User: The target is an Apple domain-containing protein from Dreissena polymorpha: MVSMFIRSGVLALLCMAHAATQEQFVFKHVIALSGFRCDASAKSVGVVRSKLMCAGACKRDVGCKAFFHDVTSGECFTYGTVPTSIAGCSVRHGAFFKKPG
The starting nanobody, numbered sequentially along its chain, is: QVQLQESGGGLVQPGGSLRLSCAASGRTFNLLFTGWFRQAPGKGREFVASIKWKDGSIDYTDSVKGRFTISRDNAKNTMYLQMNNLKPEDTATYYCARHSYVYSYGYPDAVFHWGQGTQVTVSS

Predicted complex (target, then binder):
């Protein structure tokens, strides 16, 4: 009885909660900013093993809106504002991601 | 593949003008923008100006606003940089570039195409 109810209602809640959680934590690839480490508002977090660890650093920082992971050096940069221009950005090998919205 | 060739660089006095050209041959699929970058000795390659492909919007780095004008002639597949009121700090190798993307394993990857560069020297 409780197991059947929990299974049915919990699956629906878990699916909706999972989708909402994924959307809140799913970073969007910003292809127009990929290949650029922008200096304005950049905060170096140090070297991390993966872009997922760099994403985690951005999640833990309440003010973080975006991150760049340098594929060559492994360095993780987080951003309090998403750059609107590549002015003041250095050309780097890596990918740029932002929070949804 | 696209190939980019810059021309129009040279030696000029402060206050002078130069016009750079970037002729492109071949095709660039999924073009995001075309633009100019420059590199002074011992420094990284810095953004100068760009034109976004889809809406034609133009952006400049602050130090060149009001002095440089980027333009393009799509019929000739050529982009230009008109540089007026040149200053010694504008001395650099100027590169034209195209920023595009390709799909690799279903995921978009950024691609840069660079020219060979043209030297601009502004000396008193």
């Amino acid at each position: 009885m409780v197991s059947m109810f929990i299974r049915s209602g919990v699956l629906a809640l878990l699916c909706m909660a999972h989708a909402a959680t994924q959307e809140q934590f799913v970073f969007k690839h910003v292809i127009a900013l990929s290949g650029f480490r922008c200096d304005a508002s950049a905060k170096s977090v140090g070297v991390v093993r993966s872009k997922l660890m760099c994403a985690g650093a951005c999640k833990r920082d309440v003010g973080c809106k975006a991150f760049f992971h340098d594929v060559t050096s492994g360095e993780c940069f987080t951003y309090g504002t998403v750059p609107t221009s590549i002015a003041g950005c250095s050309v780097r090998h890596g990918a740029f991601f932002k929070k949804p919205g | 593949q696209v190939q980019l060739q810059e021309s129009g660089g040279g030696l000029v006095q402060p206050g002078g003008s130069l016009r750079l050209s970037c002729a492109a041959s071949g095709r660039t699929f999924n073009l995001l923008f075309t633009g100019w970058f420059r590199q002074a000795p011992g420094k990284g390659r810095e953004f100068v100006a760009s034109i976004k492909w889809k809406d034609g919007s133009i952006d400049y780095t602050d130090s060149v606003k009001g002095r440089f004008t980027i333009s393009r002639d799509n019929a000739k597949n050529t982009m230009y940089l008109q540089m007026n009121n040149l200053k010694p700090e504008d001395t650099a190798t100027y590169y034209c570039a195209r920023h595009s993307y390709v799909y690799s394993y279903g995921y978009p990857d950024a691609v840069f195409h660079w020219g060979q560069g043209t030297q601009v020297t502004v000396s008193s």

Model: Every structure and binding effect discussed here is computed, not measured.

User: Could Y101W/Y107E, both in CDR3, cost the binder some of its grip on the target?

Model: No, the predicted grip stays about the same. W101 rests against target I31, as the tyrosine does. Y107 has no lasting contact, whereas E107 forms a salt bridge with target K51. That brings no net gain here, and the starting design remains the parent sequence.

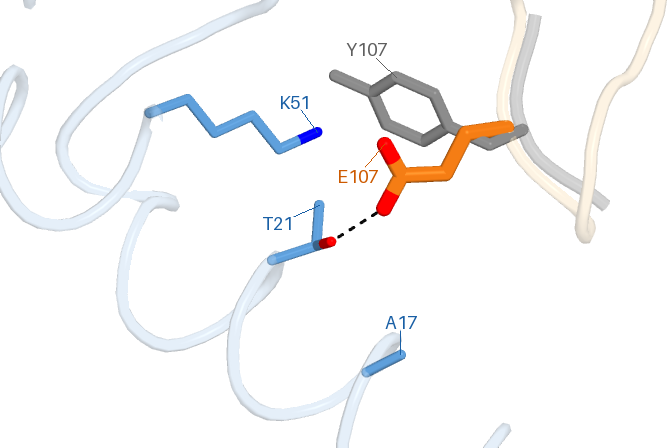
Y107E near target K51, with the old binder laid onto the new pose, the old side chain gray, the new one orange and target residues blue. In every panel, a dashed line is a polar contact in that particular model; some don't hold up in repeat predictions, and the text doesn't count them.

User: Does the D109S/F112M variant bind more tightly than the parent sequence?

Model: No, it is predicted to bind about as tightly. In CDR3, D109 only grazes target I31, and serine makes no stable contact. F112 lies against target G35 and F36, while the flexible methionine keeps only F36. Binder H99 gains contact with F36 and a hydrogen bond to the I31 backbone, which may compensate. Neither swap is kept.

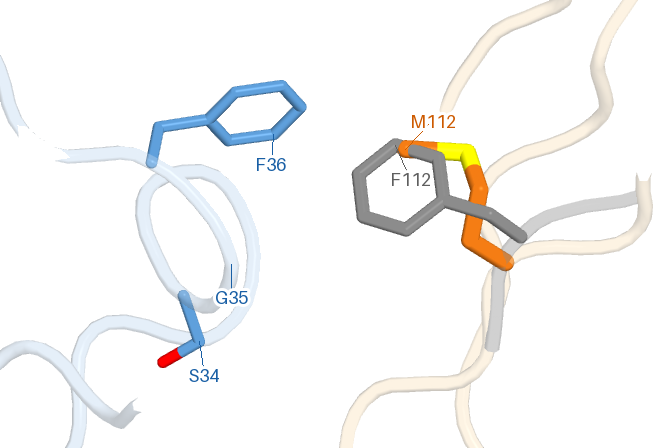
F112M beside target S34, G35 and F36.

User: Does H99W/Y101W reduce the binder's affinity?

Model: No, it raises the predicted affinity, and the binder shifts on the target. H99 touches target A32 and hydrogen-bonds to the S34 backbone, whereas W99 just brushes F36 and I86. Y101 leans on I31, but W101 covers both I31 and A32 and hydrogen-bonds to the backbone of I31 and S34. Tryptophan offers a broad nonpolar face plus a hydrogen-bond donor, which seems to suit this helix edge.

In the new pose, binder F47 forms a backbone hydrogen bond with target C89, P108 reaches H29, and F112 reaches V91. In CDR1, L32 loses target I31, and F33 loses F36 and I86. Y101W gives no gain alongside Y107E, so the benefit may depend on W99 and the shift. Both swaps enter the parent sequence.

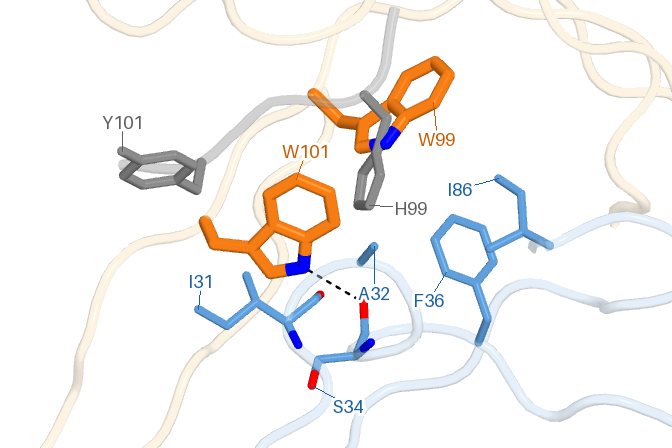
H99W/Y101W among target I31, A32, S34, F36 and I86.

User: Could F112S weaken the grip?

Model: Yes, the predicted grip loosens sharply, and the binder has no reliable placement. F112 nestles against target F36 and V91, a hydrophobic patch that a small polar serine probably cannot cover. F112 stays.

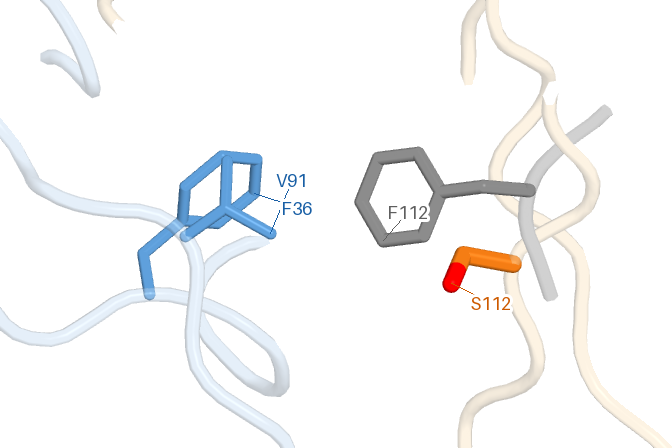
F112S beside target F36 and V91.

User: Does the F112L variant bind more tightly than the parent sequence?

Model: No, less tightly in the prediction, though the loss is milder than with serine. Leucine loses target F36 and only skims V91. Hydrophobicity alone seems insufficient in this pose, where the ring's reach and flat shape probably matter. The tolerated methionine belongs to a variant from before the shift. F112 stays again.

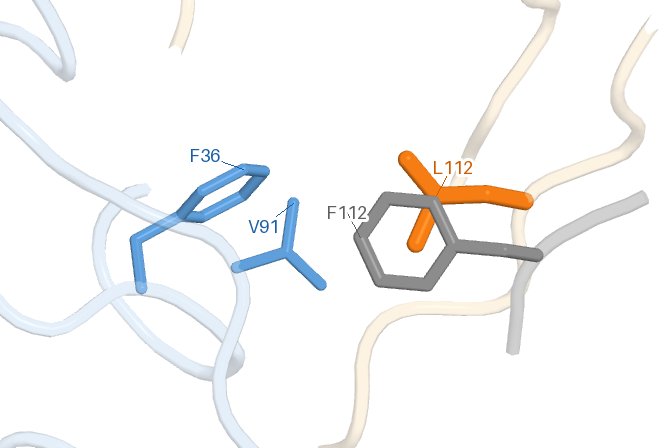
F112L beside target F36 and V91.

User: Does Y103F/D109E, in CDR3, reduce affinity?

Model: No, the computed affinity rises. Either ring at 103 sits against target I31, and either acid at 109 hydrogen-bonds to target H93. What is new is a hydrogen bond from the backbone of binder G106 to target H29. Shedding a hydroxyl may suit nonpolar I31, or the longer acid may let the loop settle, but the effects cannot be separated. Both swaps are kept.

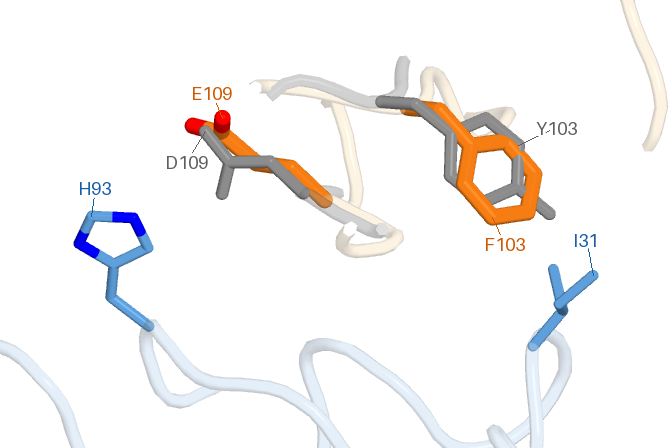
Y103F/D109E with target I31 and H93.

User: Could W101H/P108G cost the binder some grip?

Model: Yes, a great deal is predicted to go, and no dependable pose emerges. In the parent sequence, W101 engages target I31, A32 and S34, while P108 fits against H29, I31, S34 and A95. Histidine offers less surface and glycine makes the loop more flexible, so either could be responsible. Both are dropped.

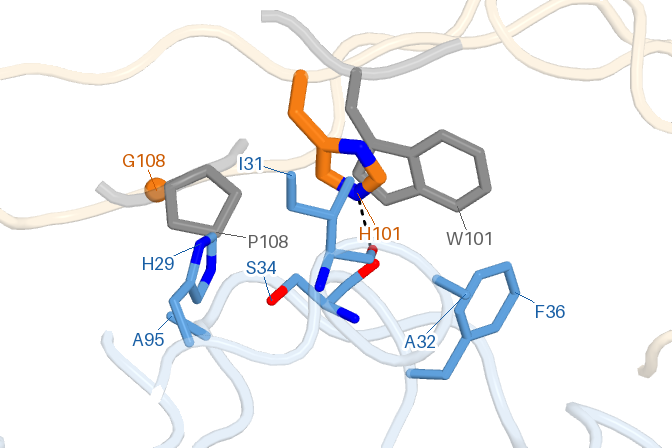
W101H/P108G near target H29, I31, A32, S34 and A95.

User: Does the F103V/P108S variant bind more tightly than the parent sequence?

Model: No, it is expected to bind less tightly. Valine still meets target I31, with a smaller side chain. S108 trades proline's snug fit for hydrogen bonds to target H29 and S34, and binder G106 loses its bond to H29. The new polar contacts apparently do not repay the lost nonpolar surface, so the parent sequence stands.

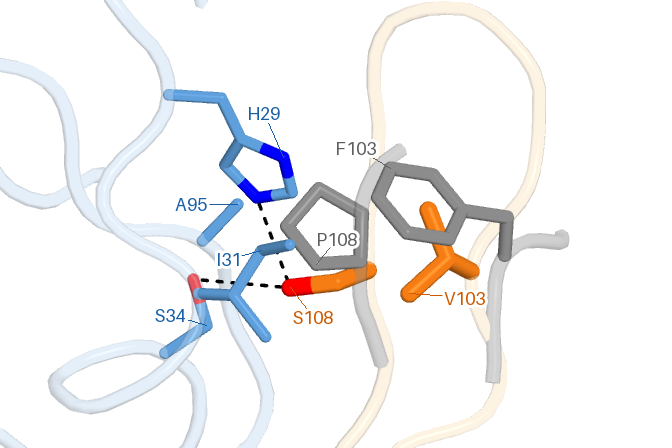
F103V/P108S with target H29, I31, S34 and A95.

User: Does Y107E on its own reduce affinity?

Model: No, it raises the modelled affinity. Y107 now lies against target H29 and K51 and hydrogen-bonds to K51. Glutamate still lies along the lysine and pairs with its positive charge. That salt bridge probably outweighs the loss of H29 contact from both this position and binder G106. The swap is kept, and its neutral showing alongside Y101W in the starting design suggests that context matters.

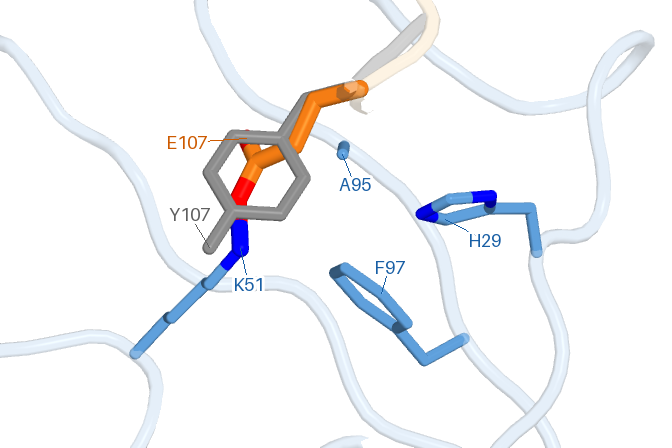
Y107E with target H29, K51, A95 and F97.

User: Could W101Y/E107Y loosen the grip?

Model: Yes, the predicted grip is far looser, with no trustworthy pose. The variant gives up both the tryptophan against target I31, A32 and S34 and the charge facing K51. Y107 is workable in earlier parent sequences, so suspicion falls partly on position 101. Neither swap is kept.

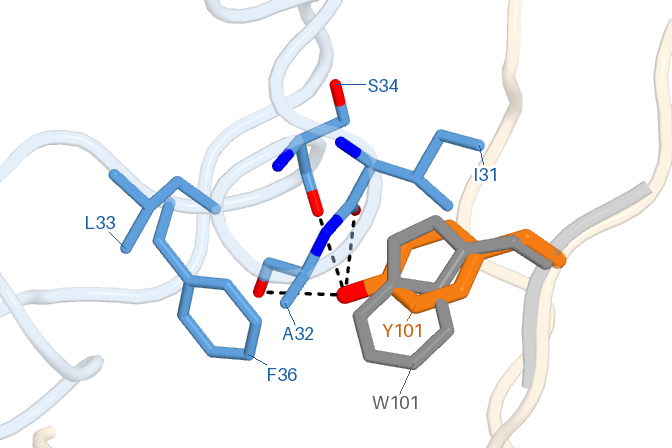
W101Y near target I31, A32 and S34.

User: Does the W101Y/F103Y variant bind more tightly than the parent sequence?

Model: No, far less tightly, by prediction. Y101 still touches target I31, A32 and S34, but it hydrogen-bonds to the A32 backbone in place of tryptophan's bonds to I31 and S34. Y103 keeps the I31 contact. The altered bonding may contribute, though the contacts hardly explain so large a loss. Both swaps are discarded.

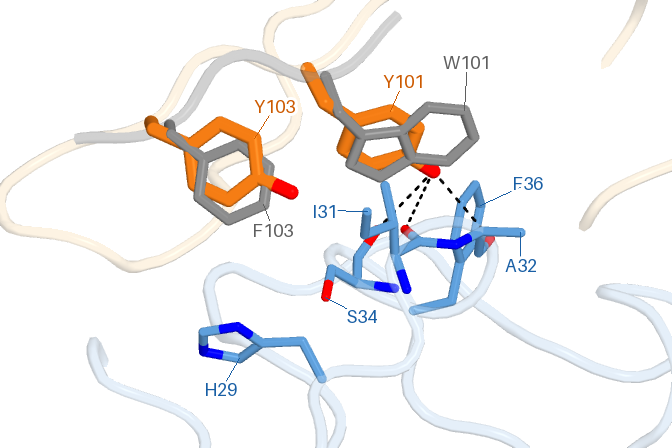
W101Y/F103Y with target H29, I31, A32 and S34.

User: Does D59T/S104R reduce affinity?

Model: No, the predicted affinity goes up. In CDR2, D59 hydrogen-bonds to target S85, while threonine makes only glancing contact with S85 and A87. Neither residue at CDR3 position 104 has a persistent target contact. The pair makes the binder more positive, but the contacts do not account for the gain. Both join the parent sequence.

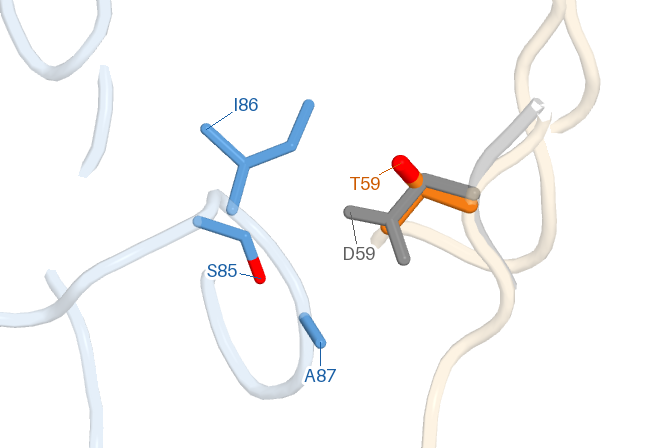
D59T beside target S85, I86 and A87.

User: Could F103Y/G106P cost the binder some grip?

Model: Yes, the computed grip falls steeply, and the placement becomes uncertain. In the parent sequence, F103 rests against target I31 and G106 lightly touches H29. Tyrosine at 103 is compatible with earlier poses, so proline may be blocking a backbone shape that glycine allows, though neither swap is isolated. Both are dropped.

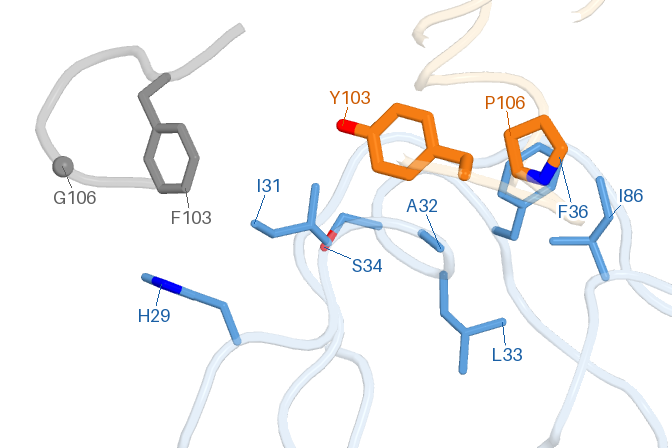
F103Y/G106P laid onto the earlier design's pose, near target H29 and I31.

User: Does the E107R/P108R variant bind more tightly than the parent sequence?

Model: No, it is predicted to bind much less tightly, without a credible pose. R107 replaces the salt-bridge partner of target K51 with a like charge, and R108 puts a long charged chain where proline fits among H29, I31, S34 and A95. Repulsion and crowding are both plausible. The parent sequence is unchanged.

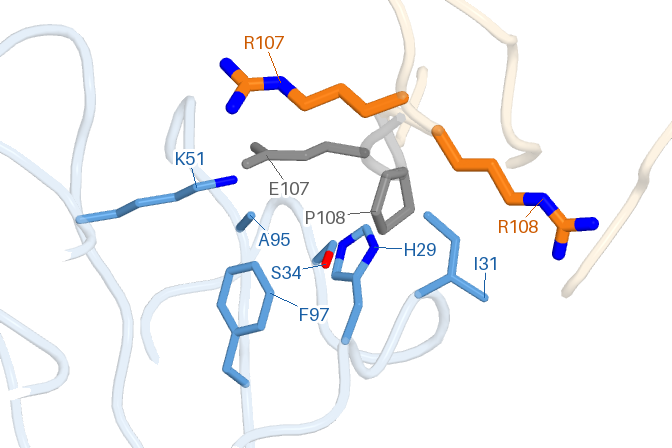
E107R/P108R near target H29, I31, S34, K51 and A95.

User: Does E107G/A110S reduce affinity?

Model: Yes, the predicted affinity drops heavily, and no pose can be trusted. Glycine removes the side chain that pairs with target K51. A110, also in CDR3, only grazes target S34 and G35, but a hydroxyl there could disturb the fit. Neither swap is retained.

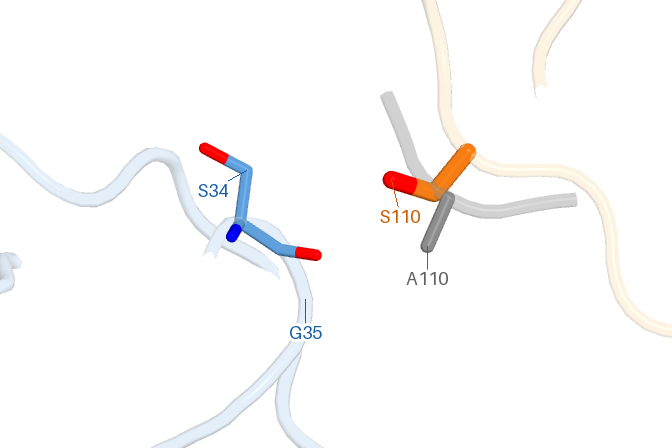
A110S laid onto the earlier design's pose, beside target S34 and G35.

User: Could E107D/A110S loosen the grip?

Model: Yes, the modelled grip is again far weaker, with no settled pose. Aspartate keeps the negative charge but is shorter than glutamate and may fall short of target K51. However, this variant and the previous one share A110S, so serine near target S34 and G35 could explain both losses. The parent sequence stands.

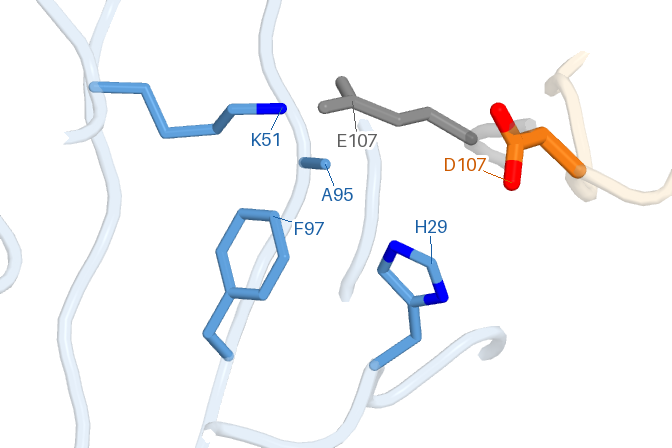
E107D laid onto the earlier design's pose, near target H29 and K51.

User: Does the W99H/W101Y variant bind more tightly than the parent sequence?

Model: No, far less tightly in the prediction, and the pose shifts. H99 trades tryptophan's faint contacts with target F36 and I86 for firmer ones with A32, F36 and the S34 backbone, while Y101 holds only I31. Binder L32 and F33 regain their starting contacts. Meanwhile, the framework loses hydrogen bonds from R45, F47 and T61 to the backbone of target V91, C89 and G88, respectively. The tryptophans together seem to support the pose that permits these bonds, and both stay.

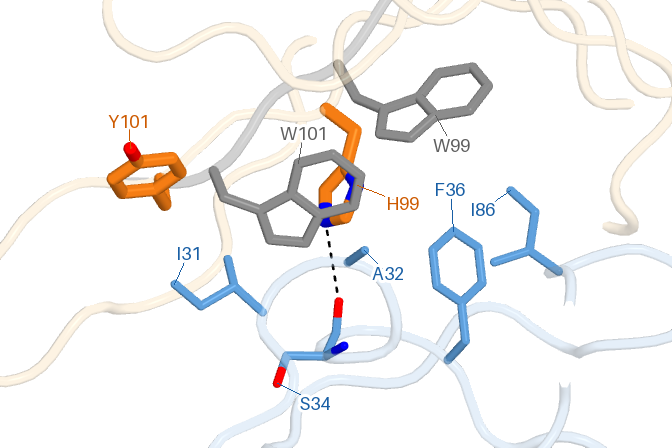
W99H/W101Y among target I31, A32, S34, F36 and I86.

User: Does P108Q reduce affinity?

Model: No, it leaves the predicted affinity about as it is. Glutamine keeps contact with target H29 and I31 and adds a hydrogen bond from its backbone to H29, but loses S34 and A95. Binder E107 picks up A95, while F103 loses I31. Proline thus appears replaceable, although with no gain the swap is not kept.

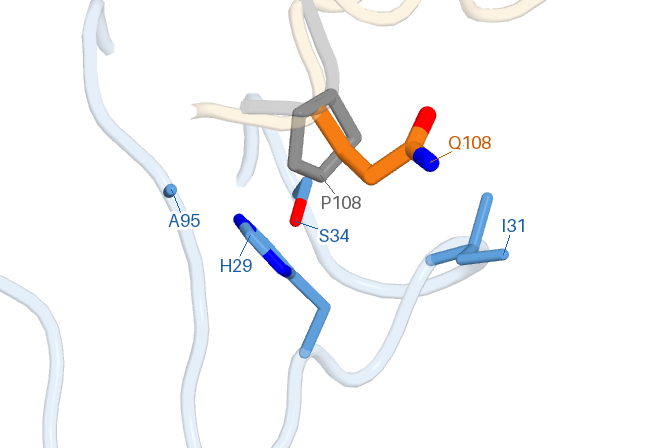
P108Q with target H29, I31, S34 and A95.

User: Which design is best overall, and what does this target want?

Model: The best carries D59T/H99W/Y101W/Y103F/S104R/Y107E/D109E. It is predicted to bind far better than the start, with a confidently modelled interface: QVQLQESGGGLVQPGGSLRLSCAASGRTFNLLFTGWFRQAPGKGREFVASIKWKDGSITYTDSVKGRFTISRDNAKNTMYLQMNNLKPEDTATYYCARWSWVFRYGEPEAVFHWGQGTQVTVSS

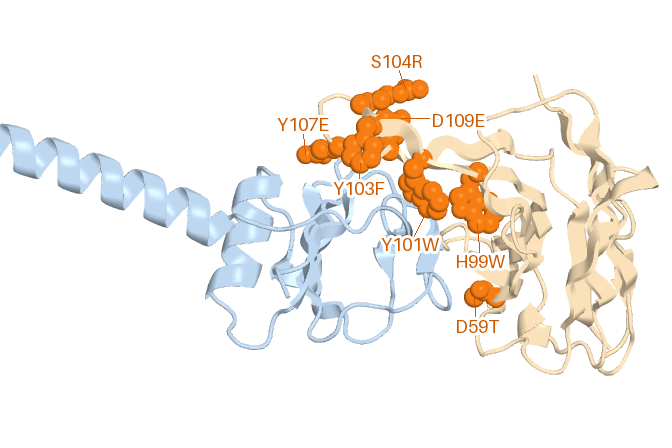
The final complex, with the target pale blue, the binder pale orange and side chains that differ from the start as orange spheres.

The predictions favor aromatic cover of target F36 and V91 by binder F112, alongside framework F37 and, at V91, W114. Framework F47 covers target I86 and A87 and joins R45 and T61 in bonding to the target backbone. Around target I31, A32 and S34, they favor tryptophan at 101, paired with W99 and flanked by F103. Glutamate is preferred at 107, opposite target K51, and proline or glutamine serves at 108.

They argue against serine or leucine at 112. They also disfavor variants with a smaller ring at 101, valine at 103, proline at 106, glycine, aspartate or arginine at 107, glycine, serine or arginine at 108, or serine at 110, though these swaps all come in pairs and their individual costs remain uncertain.